# Nanobody contacts on pyroglutamyl-peptidase I

The target was pyroglutamyl-peptidase I from Atopobiaceae, an enzyme that removes pyroglutamate from the N-terminus of peptides. The sequence used may represent a single domain of it.

Target sequence: MEKILVTGFEPFGGEQTNPSWEVASTLPSAIGGRAVVCERIPVSFGRAPAAVLAAIRREDPSIVLCLGQAGGRAKVTPELVGINYADARIPDNDGAQPRGARLLEDAPDARFSTLPVRAMAQAMVDAGVPAAVSYTAGAFVCNAVLFSVLHALAESRPSVRAGFVHVPYSPEQARRLPGETPSMPVALMRRAIVSGLECACARG

Starting nanobody (VHH): EVQLVESGGGLVQAGGSLRLSCVASGIKSKIPAMAWYRQPPGNERDWVATIFLDSAVYADSVKGRFTVSRDNAKNTLYLQMNSLEPEDTATYYCWDLIRDIWGQGTLVTVSS

Predicted complex (target, then binder):
């Protein structure tokens, strides 16, 4: 049985949980006829891309979906592109804070997701979840993972399809934040990810 | 064809030091993202250290004793190992994260 690798992040910024890991670790054991395996990754420029690539080598998946949290967004957002750039507003969990630096010196400026992100976003909407394609994964650890994984796969495992989806704050997280911060129940995030992965598997 | 070759392993007494090298050949560009792993006898490979964006991170078991550095002019990654302990006995491998290429390994034996 072919495998889907799904990653989620450890907690960051004083939070006790991360919805990306809550979703990843509670997915069904099979989606679209493929076994689902999950990996929790550190919020670390130095360790996160290596952790994902090591999991890919170990599990030999046909599909890789990395999940992360994008606070302030109201929708689940499949990412179109990772960029070869890091500009961290705050330090990561290992204290790294690159400021306006390339991630990989001998690599292109950008890599597109190899998942059908437009179709995935539509499948999420059709399943009743607010979703849209995003054109920026930011310049923090999430983007570093997205770009580095896409570039490495293009170089060494080009048949493996990979992408990134950002999820909003959970309601519990948003309750502790100012004003009317957008949020989404984790169960709804999970429904989106299942629908998006079913779509990716069908188009394989 | 890109290849990685580790060297500098050997037998050393506890408390001693070694410097491992990983030379990348068959490439014209800098080594972008590299890691050191080690495989103790009869065990799985364990992560030791990673260098990415000129920032190095280390496993807790080696922090303060091991240092990763690189010489881009020589396409060489180094692992300086100080205050060696018998538990550091392993075959040490370098890994090019992007090309998914491993070296053949170099054996480090730390005697008590």

The site on the target combined helical surface, around R47–R57 and S148–S156, with loop residues including F45, G46, the stretch from D94 to D106, and R157. Residues are numbered sequentially along each chain, without an antibody numbering scheme. All structures and effects on binding described here came from computation, not experiment. Each variant was made from the running best, initially the starting nanobody, and compared with it.

## CDR2 and CDR1 at the target's loops

The binder mutation F52D was expected to reduce affinity sharply. In CDR2, F52 had rested against target F45, G46, L103 and L104, whereas the aspartate variant could not be placed with confidence. A small, charged side chain was probably a poor substitute for an aromatic ring on this largely nonpolar patch.

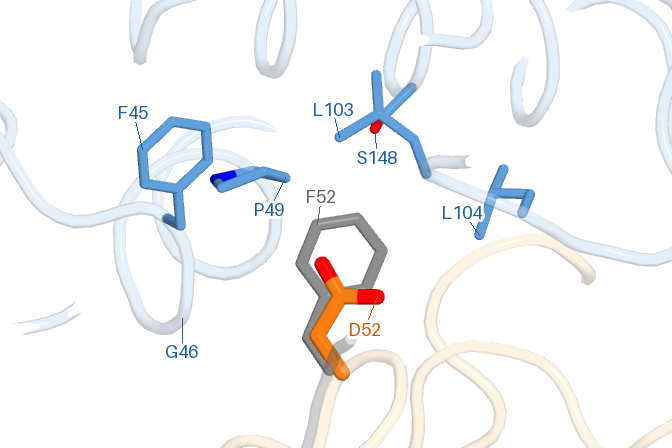
F52D laid onto the earlier pose near target F45, G46, L103 and L104, with the old side chain in gray, the new one in orange and target residues in blue. Only one of the repeated predictions is pictured each time, with dashes for its possible hydrogen bonds; the text counts only contacts that most of the models share.

A large drop in affinity was also predicted for K30Y in CDR1. The lysine had only grazed target D106, yet tyrosine left the model without a reliable binding mode. Losing a positive charge beside an acidic loop may have mattered, but so faint a contact did not explain the size of the effect.

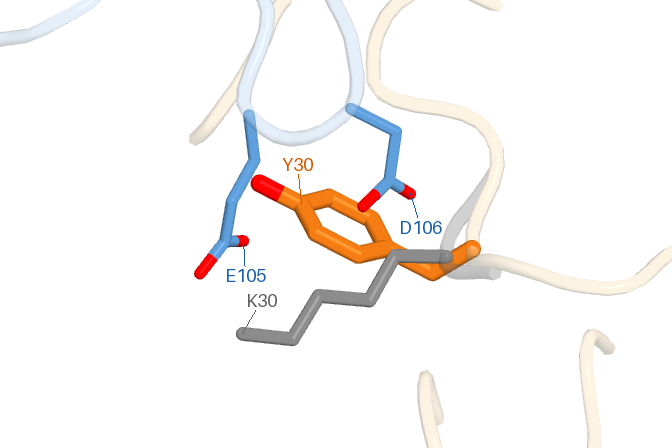
K30Y laid onto the earlier pose beside target E105 and D106.

## CDR3 at the arginine pair

D100T, in CDR3, was expected to reduce affinity greatly. Binder D100 had formed salt bridges with target R57 and R157, and with threonine there was no dependable model of the complex. A short, neutral side chain cannot balance the charge of the arginines, which suggested that this pairing anchored the loop.

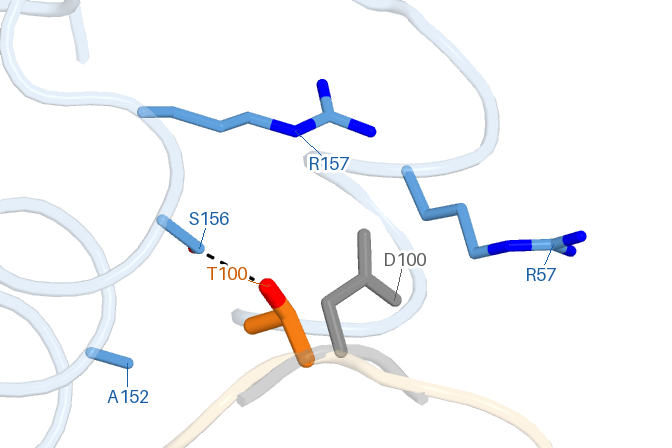
D100T near target R57, S156 and R157.

## The CDR2 rim

S55L was expected to enhance affinity and became the running best. Binder S55 had made no consistent contact, while leucine reached target A96, although binder F52 lost its contact with target G46. The larger nonpolar side chain probably covered surface that serine had left open.

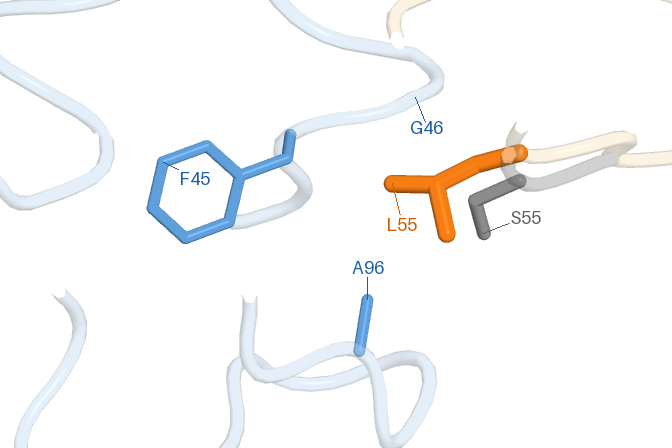
S55L beside target F45, G46 and A96.

## The helical face and the acidic edge

For T50M+I98Y, the prediction was much lower affinity. Binder T50 in CDR2 had only brushed target G46 and A50, while I98 in CDR3 had nestled against target L104, A152 and E155. The double mutant had no trustworthy pose. Either larger side chain could have crowded the interface, and their effects could not be separated.

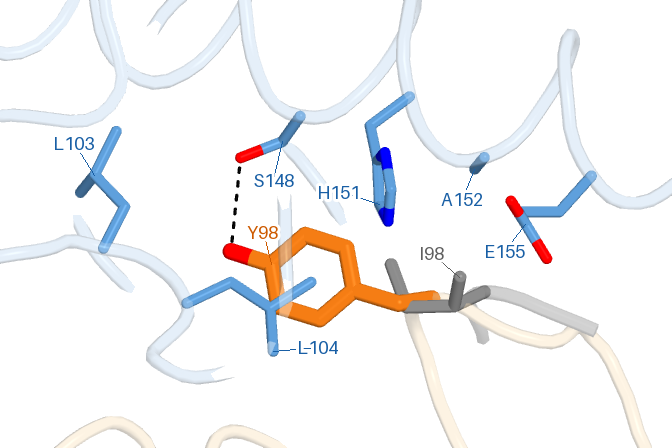
I98Y, from the T50M+I98Y variant, near target L104, H151, A152 and E155.

K30R was expected to reduce affinity. The binder's lysine had lightly touched target E105 and D106. Arginine lay more fully against E105, but binder L53 lost contact with target P98. Positive charge alone was evidently insufficient, and the lysine's slimmer shape may have mattered too.

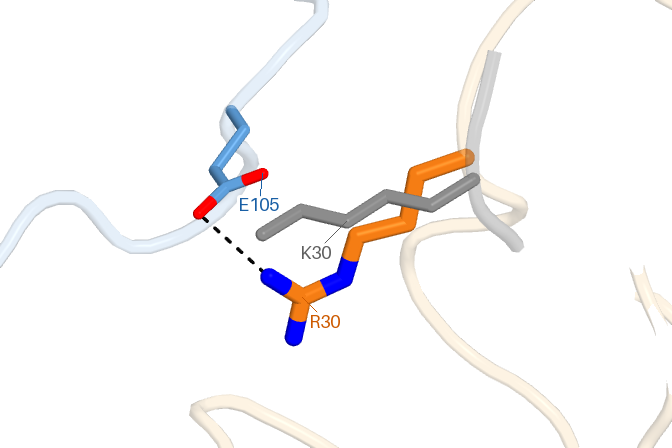
K30R next to target E105.

With I98P, expected affinity fell steeply. The binder isoleucine's contacts with target L104, A152 and E155 gave way to an uncertain placement of the nanobody. Proline has less reach and restricts the backbone, so it may have disturbed both the packing and the shape of CDR3.

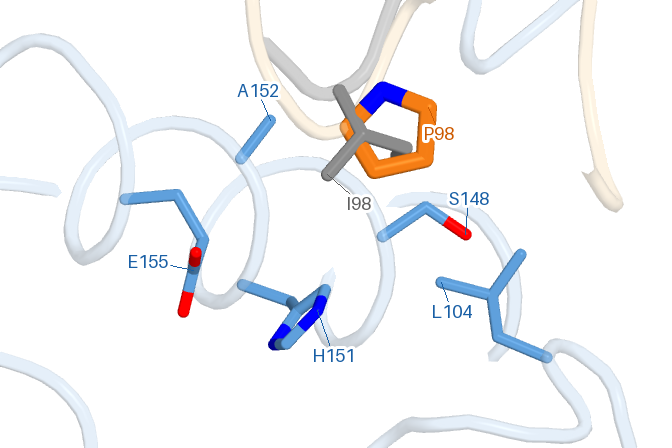
I98P facing target L104, A152 and E155.

The charge reversal D100K was predicted to reduce affinity severely. Where the binder's aspartate had paired with target R57 and R157, lysine offered a like charge, and no convincing complex emerged. Repulsion was plausible, though the earlier threonine result suggested that losing the acid was damaging enough.

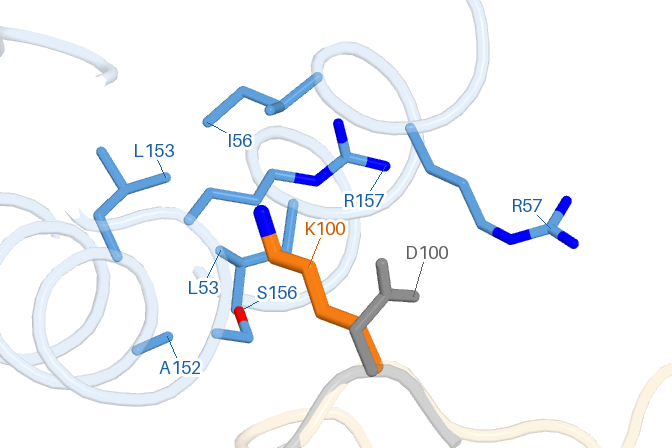
D100K laid onto the earlier pose near target R57 and R157.

I98T was expected to reduce affinity by a wide margin. Threonine branches like the binder's isoleucine but is shorter and polar, and the variant yielded no reliable pose. A hydroxyl probably suited the space between target L104, A152 and the E155 side chain less well than hydrocarbon did.

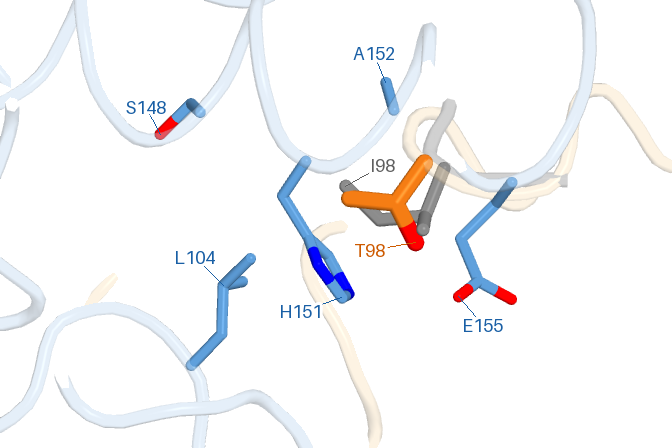
I98T among target L104, A152 and E155.

I98V also lowered expected affinity, though less drastically. The binder's valine still touched target L104 and E155 but no longer reached A152. Since valine is nearly the same size as threonine, the comparison suggested that nonpolar character preserved the binding mode, while isoleucine's extra carbon completed the fit.

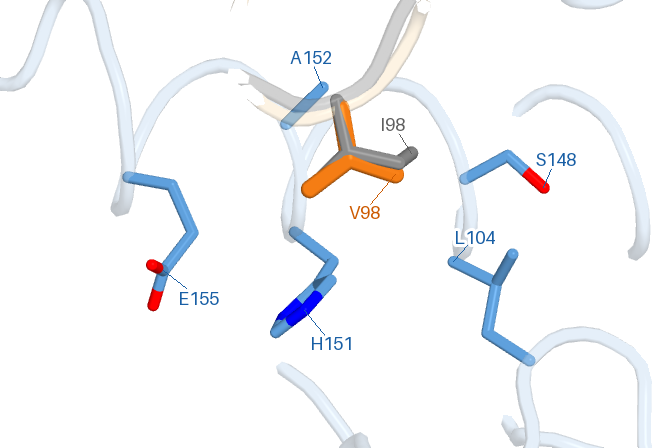
I98V among target L104, A152 and E155.

In CDR1, S29T was expected to reduce affinity. Binder S29 had donated a hydrogen bond to target D106, whereas threonine made only glancing contact. Its added methyl group may have kept the hydroxyl from a suitable orientation. The running best still carried S55L alone.

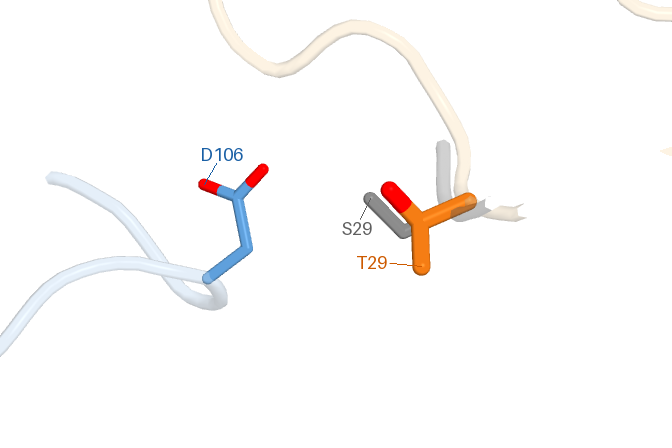
S29T beside target D106.

## The nonpolar centre

A33F was predicted to enhance affinity and joined S55L in the running best. Binder A33 in CDR1 had no stable contact, but phenylalanine settled against target P49, A50 and L53. In CDR3, W95 also gained contact with target R57, and I98 with target H151. The ring appeared to fill a vacant nonpolar space, perhaps seating CDR3 more closely as well.

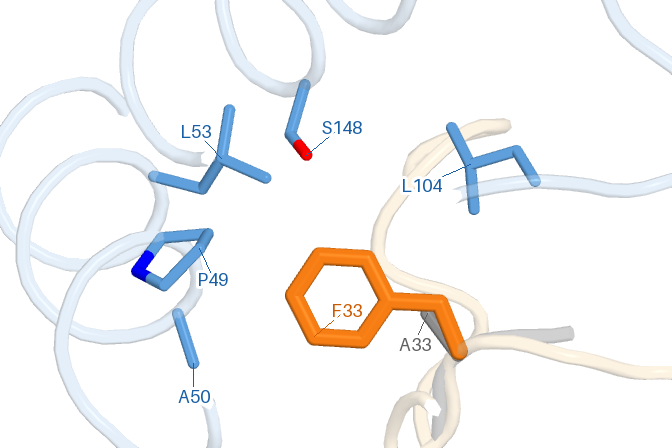
A33F against target P49, A50 and L53.

An enhancement of affinity was expected from L53I in the binder's CDR2, and it too was carried forward. Leucine had touched target F45, P98 and L103, while isoleucine retained only L103. The contacts did not account for the improvement.

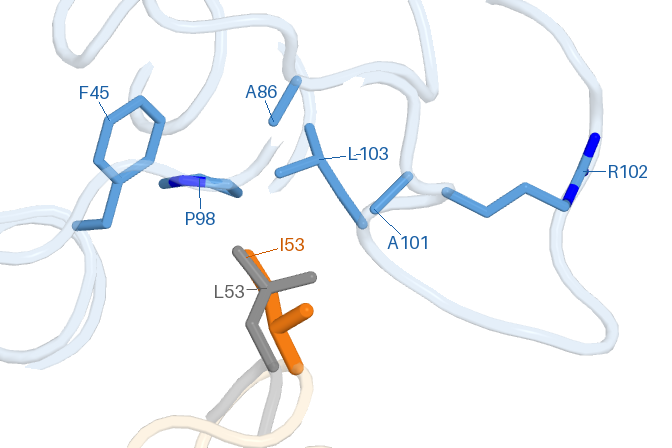
Binder L53I near target F45, P98 and L103.

## Charged contacts and their neighbours

D100T, now made alongside A33F+L53I+S55L, was again expected to reduce affinity sharply. The running best had kept the salt bridges from binder D100 to target R57 and R157, and replacing the acid once more left the pose unresolved. The gains elsewhere apparently could not compensate.

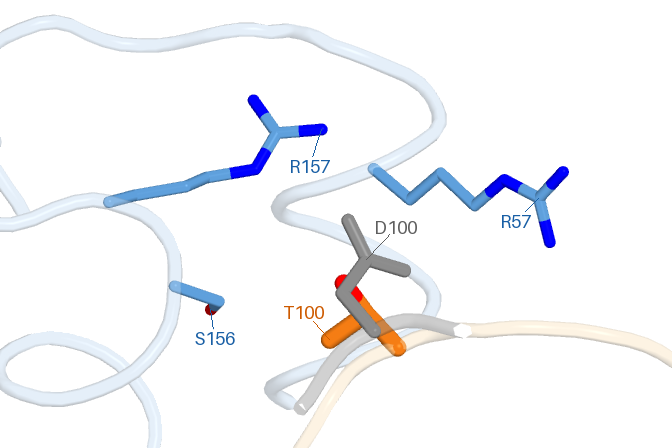
D100T in the updated design, near target R57, S156 and R157.

K30H came with an expected reduction in affinity. By this stage, binder K30 lay against target E105, formed a salt bridge with it and made a backbone hydrogen bond to target D106. Histidine kept the backbone bond and touched both acids, but lost the salt bridge. Taken with the tyrosine and arginine results, this suggested a preference for lysine's combination of charge and slender flexibility.

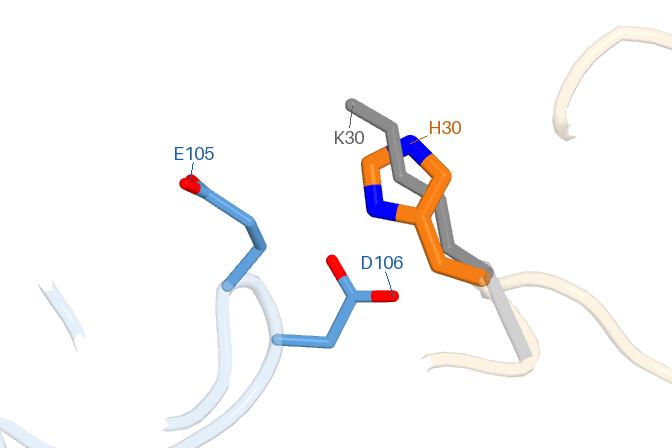
K30H beside target E105 and D106.

The paired CDR3 mutations I98L+D100E were predicted to reduce affinity heavily. Binder I98 had contacted target L104, H151, A152 and E155, and D100 had bridged target R57 and R157. Although the mutations preserved hydrophobicity and charge, no credible pose was found. Altered branching or the longer acid could have spoiled a close fit, but neither was tested alone.

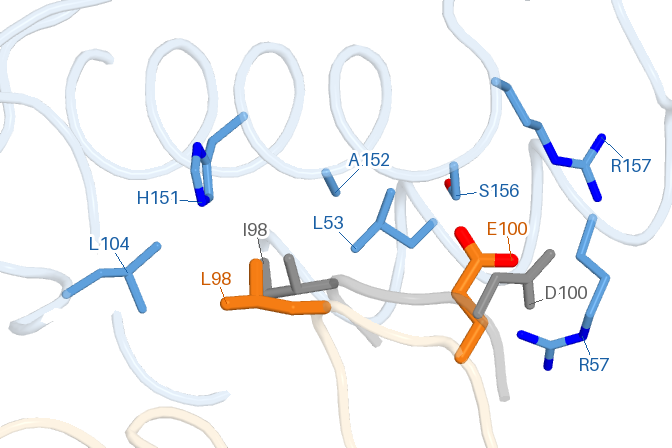
I98L+D100E near target R57, L104, H151, A152 and R157.

## CDR2 and CDR1 along the nonpolar loop surface

L55D was expected to reduce affinity substantially. Binder L55 had by then covered target F45 and A96, while aspartate only skimmed target A96 and Q97. Elsewhere, binder F52 gained target F45 and G46 but lost P49, and binder V57 gained target D94. Binder F33 lost target A50 and L53. The charge probably suited this nonpolar rim poorly, and the altered contacts suggested a shift away from the helix.

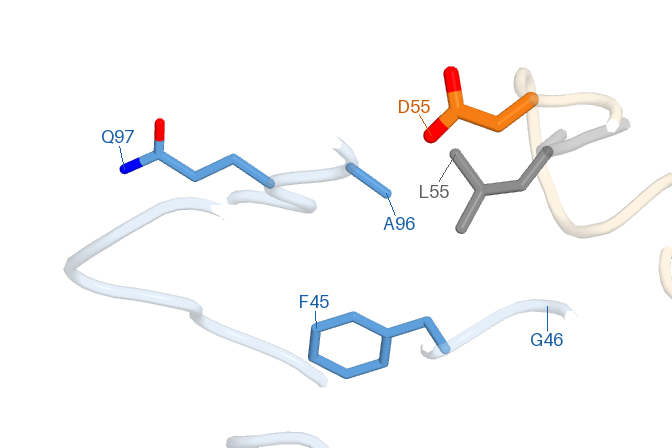
L55D near target F45, A96 and Q97.

P32S+I53M was expected to enhance affinity and became the running best. Binder P32 in CDR1 had leaned on target L104, which serine hardly reached. At binder position 53, methionine kept isoleucine's contact with target L103 and added P98. Binder K30 also gained packing against target D106, and binder F52 against target F45. Methionine's reach or a more flexible CDR1 could have helped, but neither mutation could be credited separately.

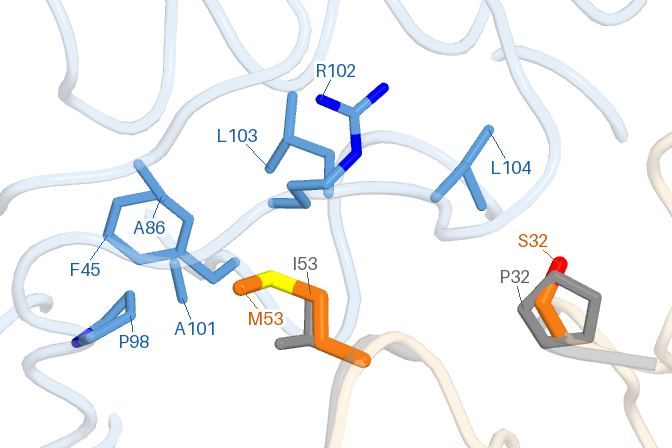
P32S+I53M near target P98, L103 and L104.

## The resulting interface

The best design overall carried P32S+A33F+L53M+S55L relative to the starting nanobody. Its interface was predicted with confidence, and its expected affinity was greatly enhanced over the start.

Final sequence: EVQLVESGGGLVQAGGSLRLSCVASGIKSKISFMAWYRQPPGNERDWVATIFMDLAVYADSVKGRFTVSRDNAKNTLYLQMNSLEPEDTATYYCWDLIRDIWGQGTLVTVSS

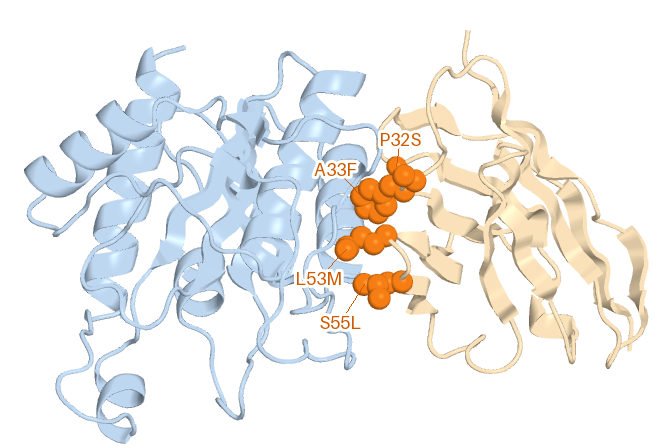
The whole final complex, with the target in pale blue, the binder in pale orange and the side chains that differ from the start as orange spheres.

## What the target favors

The predictions favored a broad nonpolar centre. Binder F33 covered target P49, A50, L53 and L104, and binder F52 covered target F45, P49, L103 and L104. Beside these rings, leucine suited binder position 55, against target F45, G46 and A96. At binder position 53, near target P98 and L103, isoleucine was preferred to leucine, and methionine was favored when introduced together with S32. Binder W47, V57, W95, L97 and W102 added contacts along the target's G46–R57 stretch, but were never varied.

Around that centre, the modelled preferences were narrow. Binder position 100 called for aspartate facing target R57 and R157, and position 98 for isoleucine against target H151, A152 and E155. Beside target E105 and D106, serine at binder position 29 and lysine at 30 outperformed the alternatives tried.

The predictions argued against acids at binder positions 52 and 55, neutral or positive residues at 100, and shorter or polar side chains at 98. Even the conservative mutations S29T, K30R and I98V lowered expected affinity. The models favored filling unused nonpolar space, as at binder positions 33 and 55, while preserving the CDR3 anchors and the polar contacts of CDR1.